Engineer: The target is the major cold shock protein: MVQGTVKWFNAEKGFGFIAQENGPDVFAHFSEIQSNSFKSLEEGQKVTFEVEQGQRGLQATNITKIG

The starting nanobody, numbered sequentially along the chain, is: QVQLVESGGGLVQAGGSLRLSCAASGFTISNSRSYWYRQAPGKEREWVAAIEGSDDSTRYADSVKGRFTISRDNAKNTVYLQMNSLKPEDTAVYYCNVASITADRDVSFYWGQGTQVTVSA

Backbone model:
């Protein structure tokens, strides 16, 4: 589990990128957001997540908003 | 018509250097997020280096820090990976991966076909 900050998120398309402290920016898809009522992120939002290999390269999974 | 083409791989002795190129056609690589990955036989693909589009910041895996440098030449629409002080454990197929981002923040991902790097002891 790692912590990062949302660089940007396109609410209409449902994806964006999260900056890690010690690693590359990773792709974030709305389906990985751990909230059933509001599956979106905002620039500057702090999150925790896991990093997995996907078809598009590294991606965030199990994304939880913090702060 | 969209392509990423890697080149520059080959056989080199330990301690040597190689420069990999990833040339893009059909889209503009500036402001894109560009990544190098590698995959050794029998192992999962691993991330090696990244250059971020908006601020050109660079990031490296711990195993290559201080030895590898990622760069981008926007005029040539090409991303490079300079590999110095090569070790046998750097032997792998190296892949270029680009996240091309539009003004509307739509994203497309592209992969090259890979270039083999072999480092002999």
């Amino acid at each position: 589990m790692v912590q990062g900050t949302v660089k940007w998120f396109n609410a209409e398309k449902g994806f964006g990128f999260i900056a890690q402290e010690n690693g590359p920016d990773v792709f974030a898809h709305f389906s990985e957001i751990q909230s059933n009522s509001f599956k979106s992120l905002e620039e500057g939002q702090k999150v925790t997540f896991e990093v997995e290999q996907g078809q598009r390269g590294l991606q965030a999974t199990n994304i939880t908003k913090i702060g | 018509q969209v392509q990423l083409v890697e080149s520059g791989g080959g056989l080199v002795q330990a301690g040597g250097s190689l420069r990999l190129s990833c040339a893009a056609s059909g889209f503009t690589i500036s402001n894109s997020r560009s990544y190098w990955y590698r995959q050794a036989p029998g192992k999962e693909r691993e991330w090696v280096a990244a250059i971020e589009g908006s601020d050109d910041s660079t990031r490296y895996a711990d195993s290559v820090k201080g030895r590898f440098t990622i760069s981008r030449d926007n005029a040539k629409n090409t991303v490079y990976l300079q590999m110095n002080s090569l070790k046998p454990e750097d032997t792998a197929v190296y892949y270029c991966n680009v996240a091309s981002i539009t003004a509307d923040r739509d994203v497309s991902f592209y992969w090259g076909q890979g270039t083999q790097v072999t480092v002999s002891a």

Analyst: Every structure and binding outcome here is computed, and nothing has been measured.

Engineer: Gain, loss or no change from E52L with F109Y?

Analyst: A large predicted loss, with no reliable pose. In the starting design, our reference, binder E52 in CDR2 lies against the like-charged target D25, and F109 in CDR3 rests on target F17, F27 and R56. Leucine removes a charge and tyrosine adds a hydroxyl beside aromatic rings, but their effects can't be separated.

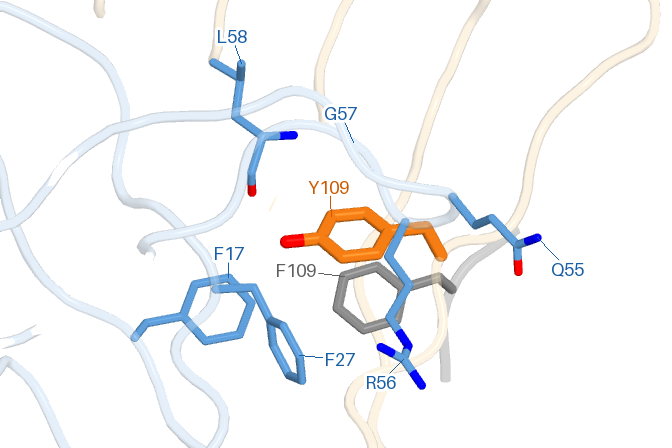
F109Y overlaid on the reference pose near target F17, F27 and R56, with the old side chain gray, the new one orange and target residues blue. In every panel, a dashed line is a polar contact in that particular model; the text follows the consensus of the predictions, so the two can differ.

Engineer: Do D106S and F109M reduce binding?

Analyst: Yes, sharply in the prediction, and again the placement is uncertain. Serine cannot keep the salt bridge from CDR3's D106 to target K13, and methionine replaces a flat ring with a flexible chain. Either could be responsible.

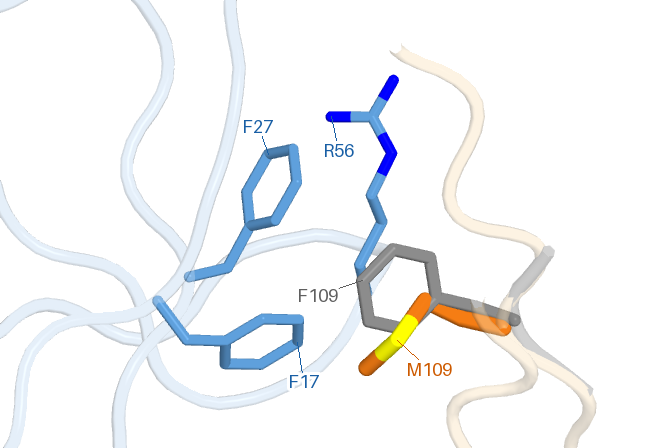
F109M overlaid on the reference pose, with target F17, F27 and R56.

Engineer: Is the combination of R33Y, R59K and R105T an upgrade?

Analyst: Yes, a predicted upgrade, and it becomes the reference. In CDR1, R33 pairs with target D25 but sits near the positive target K7. Tyrosine avoids that repulsion, lies against target F17 and D25, and hydrogen-bonds to target W8. In CDR2, K59 trades arginine's hydrogen bonds to the target's Q20 and G23 backbone for a salt bridge with D25. In CDR3, T105 gives up arginine's contacts with target W8 and N10 and only grazes the surface. This round can't apportion the credit.

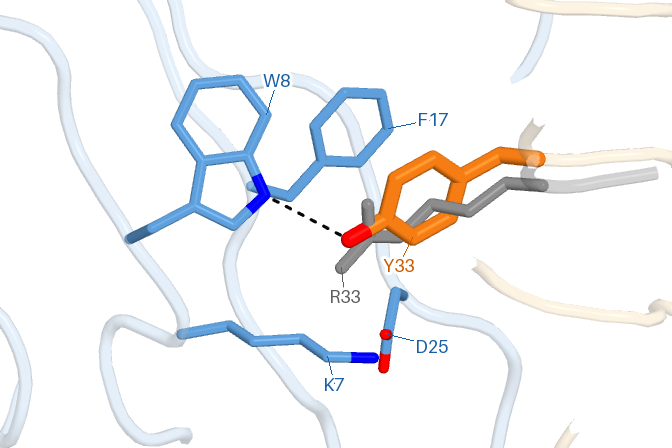
R33Y with target K7, W8, F17 and D25.

Engineer: Briefly: E52D plus V107I, and binding?

Analyst: They improve it in the model, and both carry forward. The shorter D52 gives up contact with target P24 and D25 and forms a salt bridge with target K7, though D25's negative charge remains close. In CDR3, V107 touches target F15 and F27, while isoleucine's extra carbon also reaches F17, plausibly filling that aromatic patch better. Binder K59 also gains hydrogen bonds to the target's Q20 and G23 backbone.

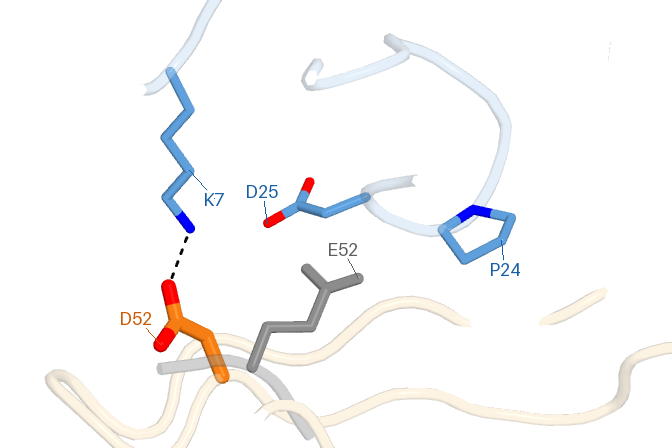
E52D with target K7, P24 and D25.

Engineer: What's the likely effect of K59R with I107V?

Analyst: Likely a loss in binding. Both restore starting residues. Binder R59 keeps target G23 and touches P24, but loses the Q20 hydrogen bond and the D25 salt bridge. V107 retains only target F15 of the three phenylalanines. Both sites give something up, so the reference keeps lysine and isoleucine.

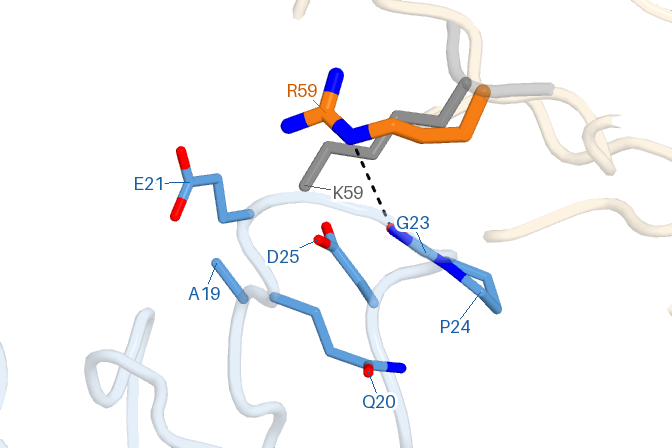
K59R with target Q20, G23, P24 and D25.

Engineer: Gain, loss or no change from Y33K, Y35H and T105Y?

Analyst: A predicted loss. Binder K33 pairs with target D25, but drops the W8 hydrogen bond and brings positive charge back near target K7. Also in CDR1, Y35 lies on target P24 and hydrogen-bonds to the D25 backbone, whereas the shorter histidine hardly reaches either. Binder Y105 touches target W8 and N10, but the CDR1 losses may outweigh that.

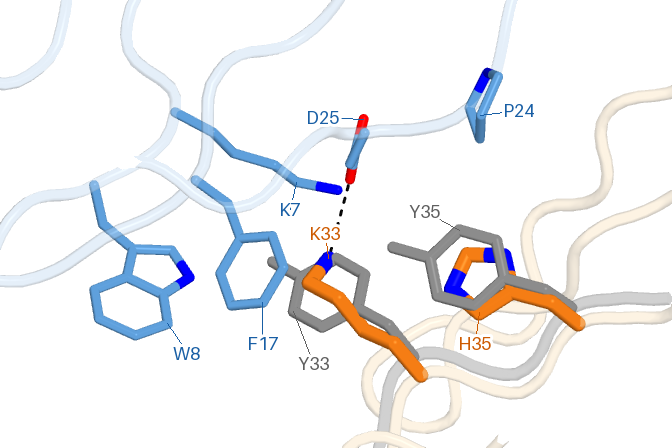
Y33K and Y35H with target K7, W8, F17, P24 and D25.

Engineer: Do Y33W and I101L reduce binding?

Analyst: Yes, they are predicted to. Binder W33 still covers target F17 and D25, but hydrogen-bonds to D25 instead of W8. In CDR3, L101 keeps isoleucine's contact with target W8 and adds F15. The lost W8 bond is a plausible cause, though leucine's different shape could also matter.

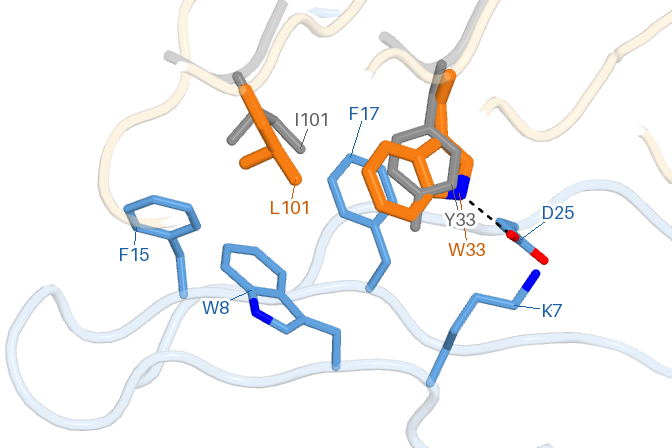
Y33W and I101L with target K7, W8, F15, F17 and D25.

Engineer: Is D104N an upgrade?

Analyst: No, more of a predicted sidegrade, so D104 stays. Aspartate and asparagine alike only brush target K13 from this CDR3 position, which suggests the charge contributes little.

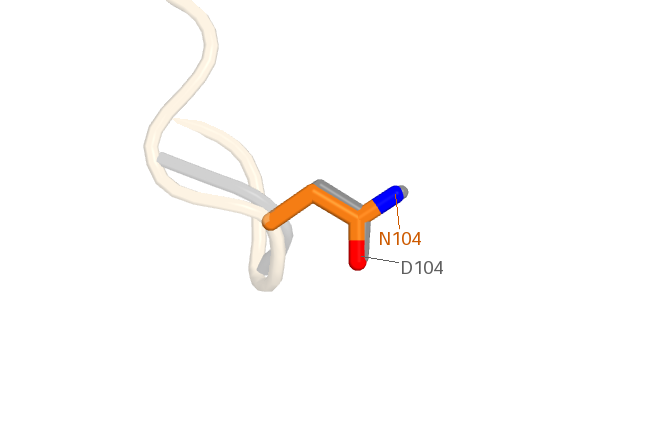
D104N, with no target residue close enough to draw.

Engineer: Briefly: Y33I and binding?

Analyst: It impairs predicted binding. Isoleucine keeps target F17 but loses the W8 hydrogen bond and the D25 contact, and binder T105 slips off target N10 and K13. This mutation comes alone, so it suggests that hydrophobic contact isn't enough at 33 and that tyrosine's reach and hydroxyl matter.

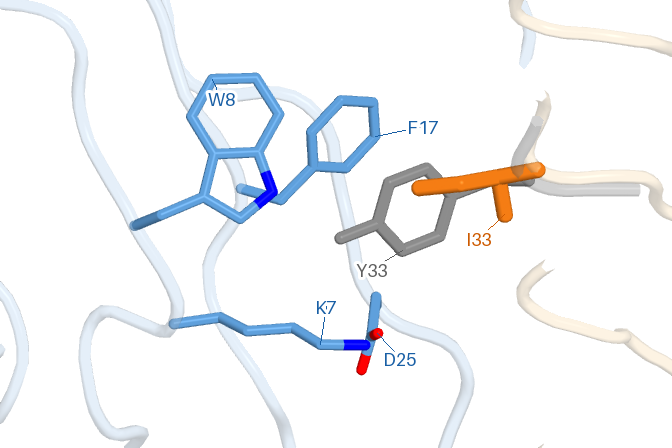
Y33I with target K7, W8, F17 and D25.

Engineer: What's the likely effect of T105G?

Analyst: Likely no real change, and threonine stays. Binder T105 rests against target N10 and K13, while glycine only skims K13 and F15. Since removing the side chain makes so little difference, those contacts are probably dispensable.

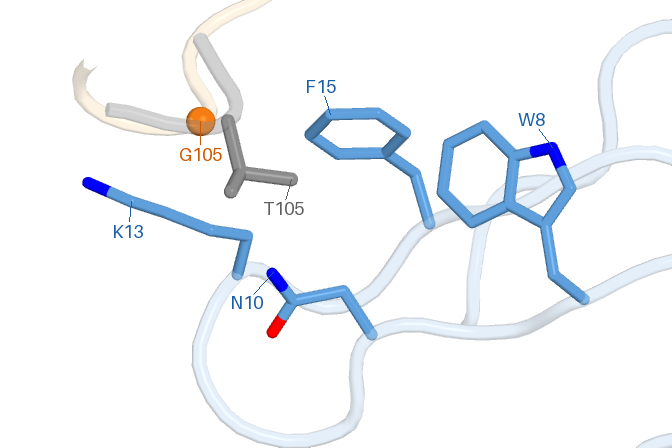
T105G with target W8, N10, K13 and F15.

Engineer: Gain, loss or no change from Y33L with Y35K?

Analyst: A large predicted loss, without a dependable pose. Both CDR1 tyrosines go, removing the rings that lie on target F17 and P24 and the hydroxyls available to bond with target W8 and the D25 backbone. Leucine and lysine presumably can't replace that combination.

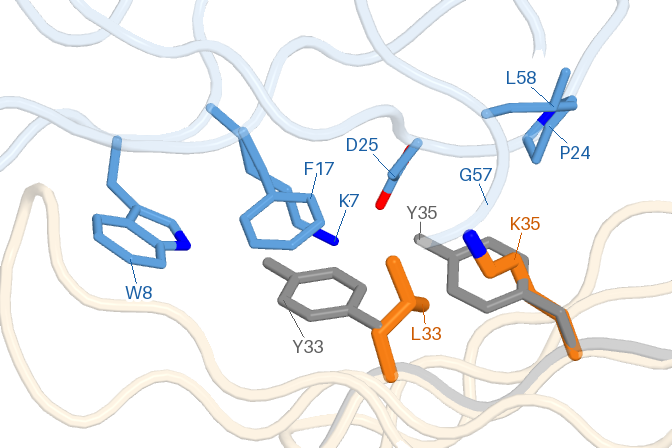
Y33L and Y35K overlaid on the reference pose, with target W8, F17, P24 and D25.

Engineer: Do T105Y and F109W reduce binding?

Analyst: No, predicted binding holds, and the reference is unchanged. Binder Y105 adds target W8 and F15 to threonine's contacts, and W109 sits on target F27 and R56 as phenylalanine does. A larger ring seems acceptable at 109, but the added bulk brings no net benefit.

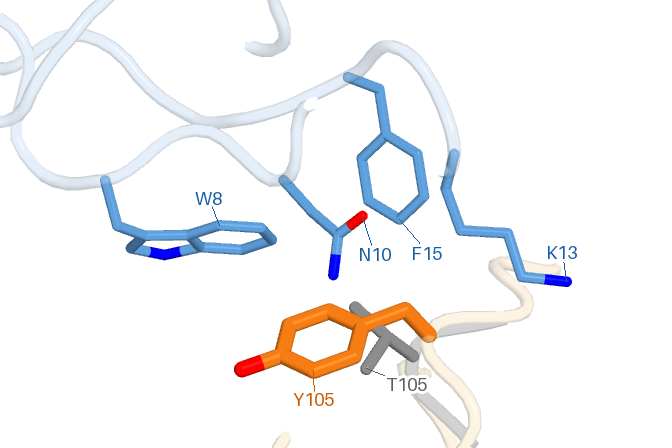
T105Y with target W8, N10, K13 and F15.

Engineer: Is T105F with F109E an upgrade?

Analyst: No, a severe predicted downgrade, with no trustworthy pose. Binder position 105 has accommodated a similar ring, so suspicion falls on E109. It could in principle pair with target R56, but it puts a charge where a ring meets target F27. The round doesn't isolate it, though.

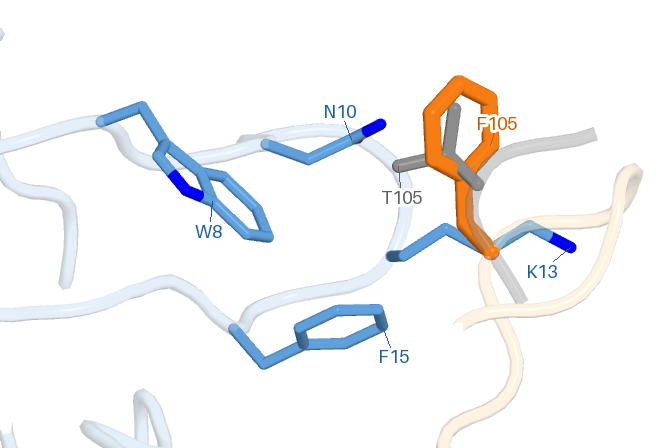
T105F with target W8, N10, K13 and F15.

Engineer: Briefly: Y33D, D52G and F109Y, and binding?

Analyst: They badly impair it in the prediction, leaving the pose unresolved. Binder D33 would put negative charge beside target D25, and G52 cannot form the salt bridge with target K7. Tyrosine at 109 again accompanies a lost pose, but its own role remains unclear.

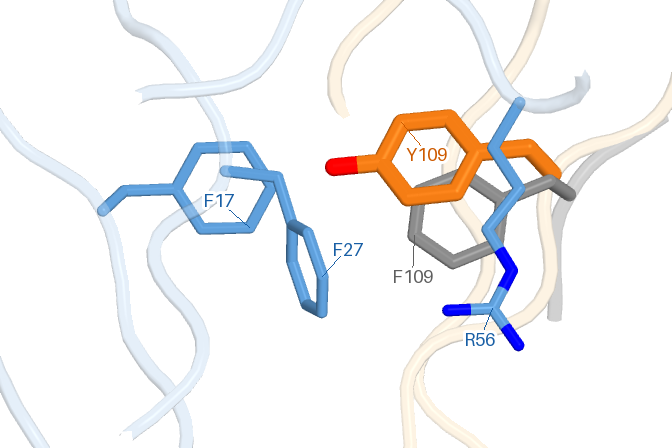
F109Y overlaid on the reference pose, with target F17, F27 and R56.

Engineer: What's the likely effect of D55G?

Analyst: Likely a gain in binding, and this is the new reference. Neither residue at this CDR2 position steadily touches the target, so direct contacts don't explain it. Elsewhere, binder I101 gains target F17 and T105 gains target W8 and F15, while K59 loses its hydrogen bond to target G23. Glycine's flexibility or the removed charge may let the binder settle differently.

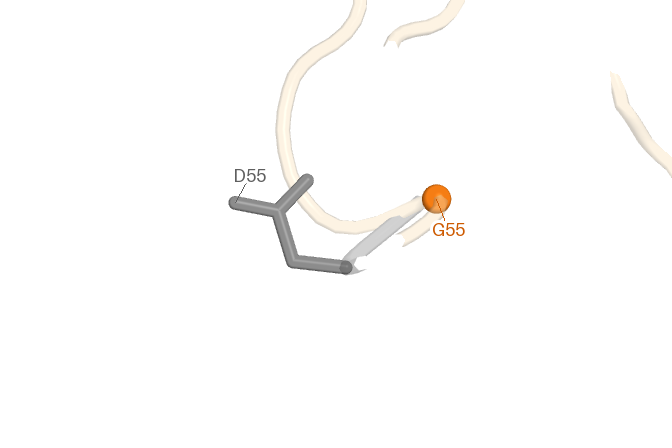
D55G, with no target residue close enough to draw.

Engineer: Gain, loss or no change from T105R?

Analyst: A predicted loss. Binder T105 now touches target W8, N10, K13 and F15. Arginine keeps W8 and makes a backbone hydrogen bond to N10, but leaves the other two. Binder I101 also loses target F17, although K59 gains contacts. Since glycine is tolerated at 105, the problem is probably arginine itself, perhaps its positive charge near target K13.

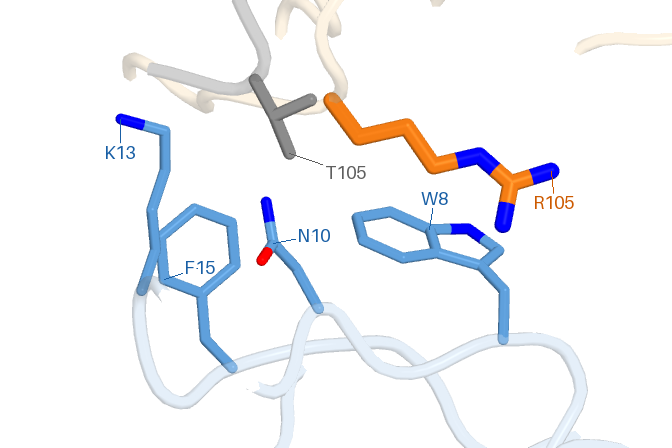
T105R with target W8, N10, K13 and F15.

Engineer: Do S54G, D104N and S108E reduce binding?

Analyst: Yes, according to the model. Binder positions 54 in CDR2 and 108 in CDR3 have no steady target contact before or after, and 104 still only brushes target K13. Yet binder R45, I101 and T105 lose packing against target Q53, F17 and W8, respectively. The effect looks indirect, and since D104N alone is neutral in an earlier round, the other two are likelier causes.

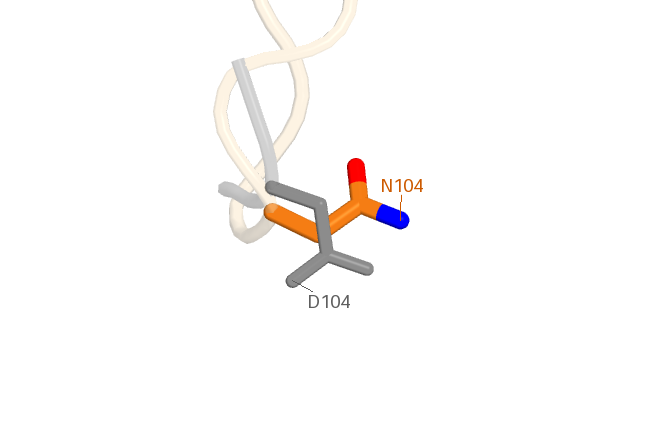
D104N, with no target residue close enough to draw.

Engineer: Is D52N with F109N an upgrade?

Analyst: No, a steep predicted downgrade, with no convincing placement. Neutral N52 gives up the salt bridge to target K7, and small, polar N109 lacks the ring that covers target F27 and R56. Either loss could unseat the binder.

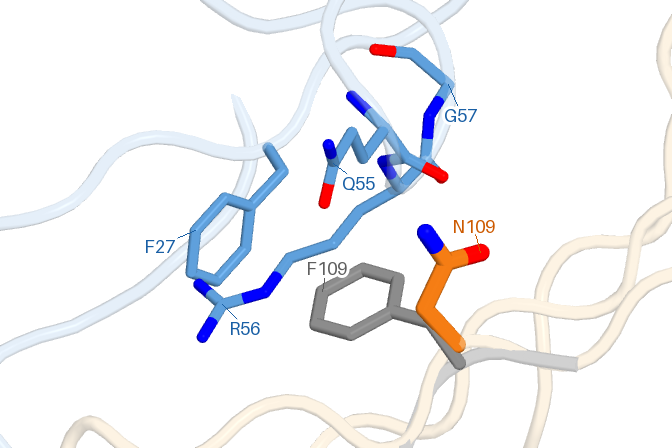
F109N overlaid on the reference pose, with target F27, Q55, R56 and G57.

Engineer: Which design comes out best overall?

Analyst: The one carrying R33Y, E52D, D55G, R59K, R105T and V107I. It is predicted to bind far better than the start, with moderate confidence in its interface: QVQLVESGGGLVQAGGSLRLSCAASGFTISNSYSYWYRQAPGKEREWVAAIDGSGDSTKYADSVKGRFTISRDNAKNTVYLQMNSLKPEDTAVYYCNVASITADTDISFYWGQGTQVTVSA

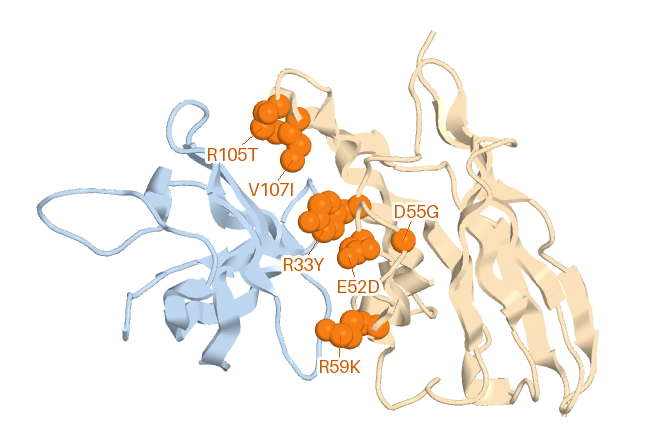
The final complex, with the target pale blue, the binder pale orange and side chains that differ from the start as orange spheres.

Engineer: So what does this target want from a binder?

Analyst: The predictions favor covering its aromatic strand residues, W8, F15, F17 and F27, with hydrophobic side chains: isoleucine at binder 101 and 107, and phenylalanine or perhaps tryptophan at 109. They favor tyrosines at binder 33 and 35, which combine packing with hydrogen bonds to target W8 and the D25 backbone.

Around that core, binder aspartates at 52 and 106 pair with target K7 and K13, binder K59 bonds to the target's Q20 backbone, and glycine is preferred to aspartate at binder 55. The framework contributes too, though it is never varied: binder Y37, R45, W47 and W111 meet the target around P24 and from Q53 to L58.

The predictions disfavor arginine at binder 105, which otherwise accepts small or aromatic residues, and every tested replacement of Y33. They also argue against losing the ring at 109, adding a hydroxyl to it, or removing the acids at 52 and 106, although those warnings all come from combined mutations.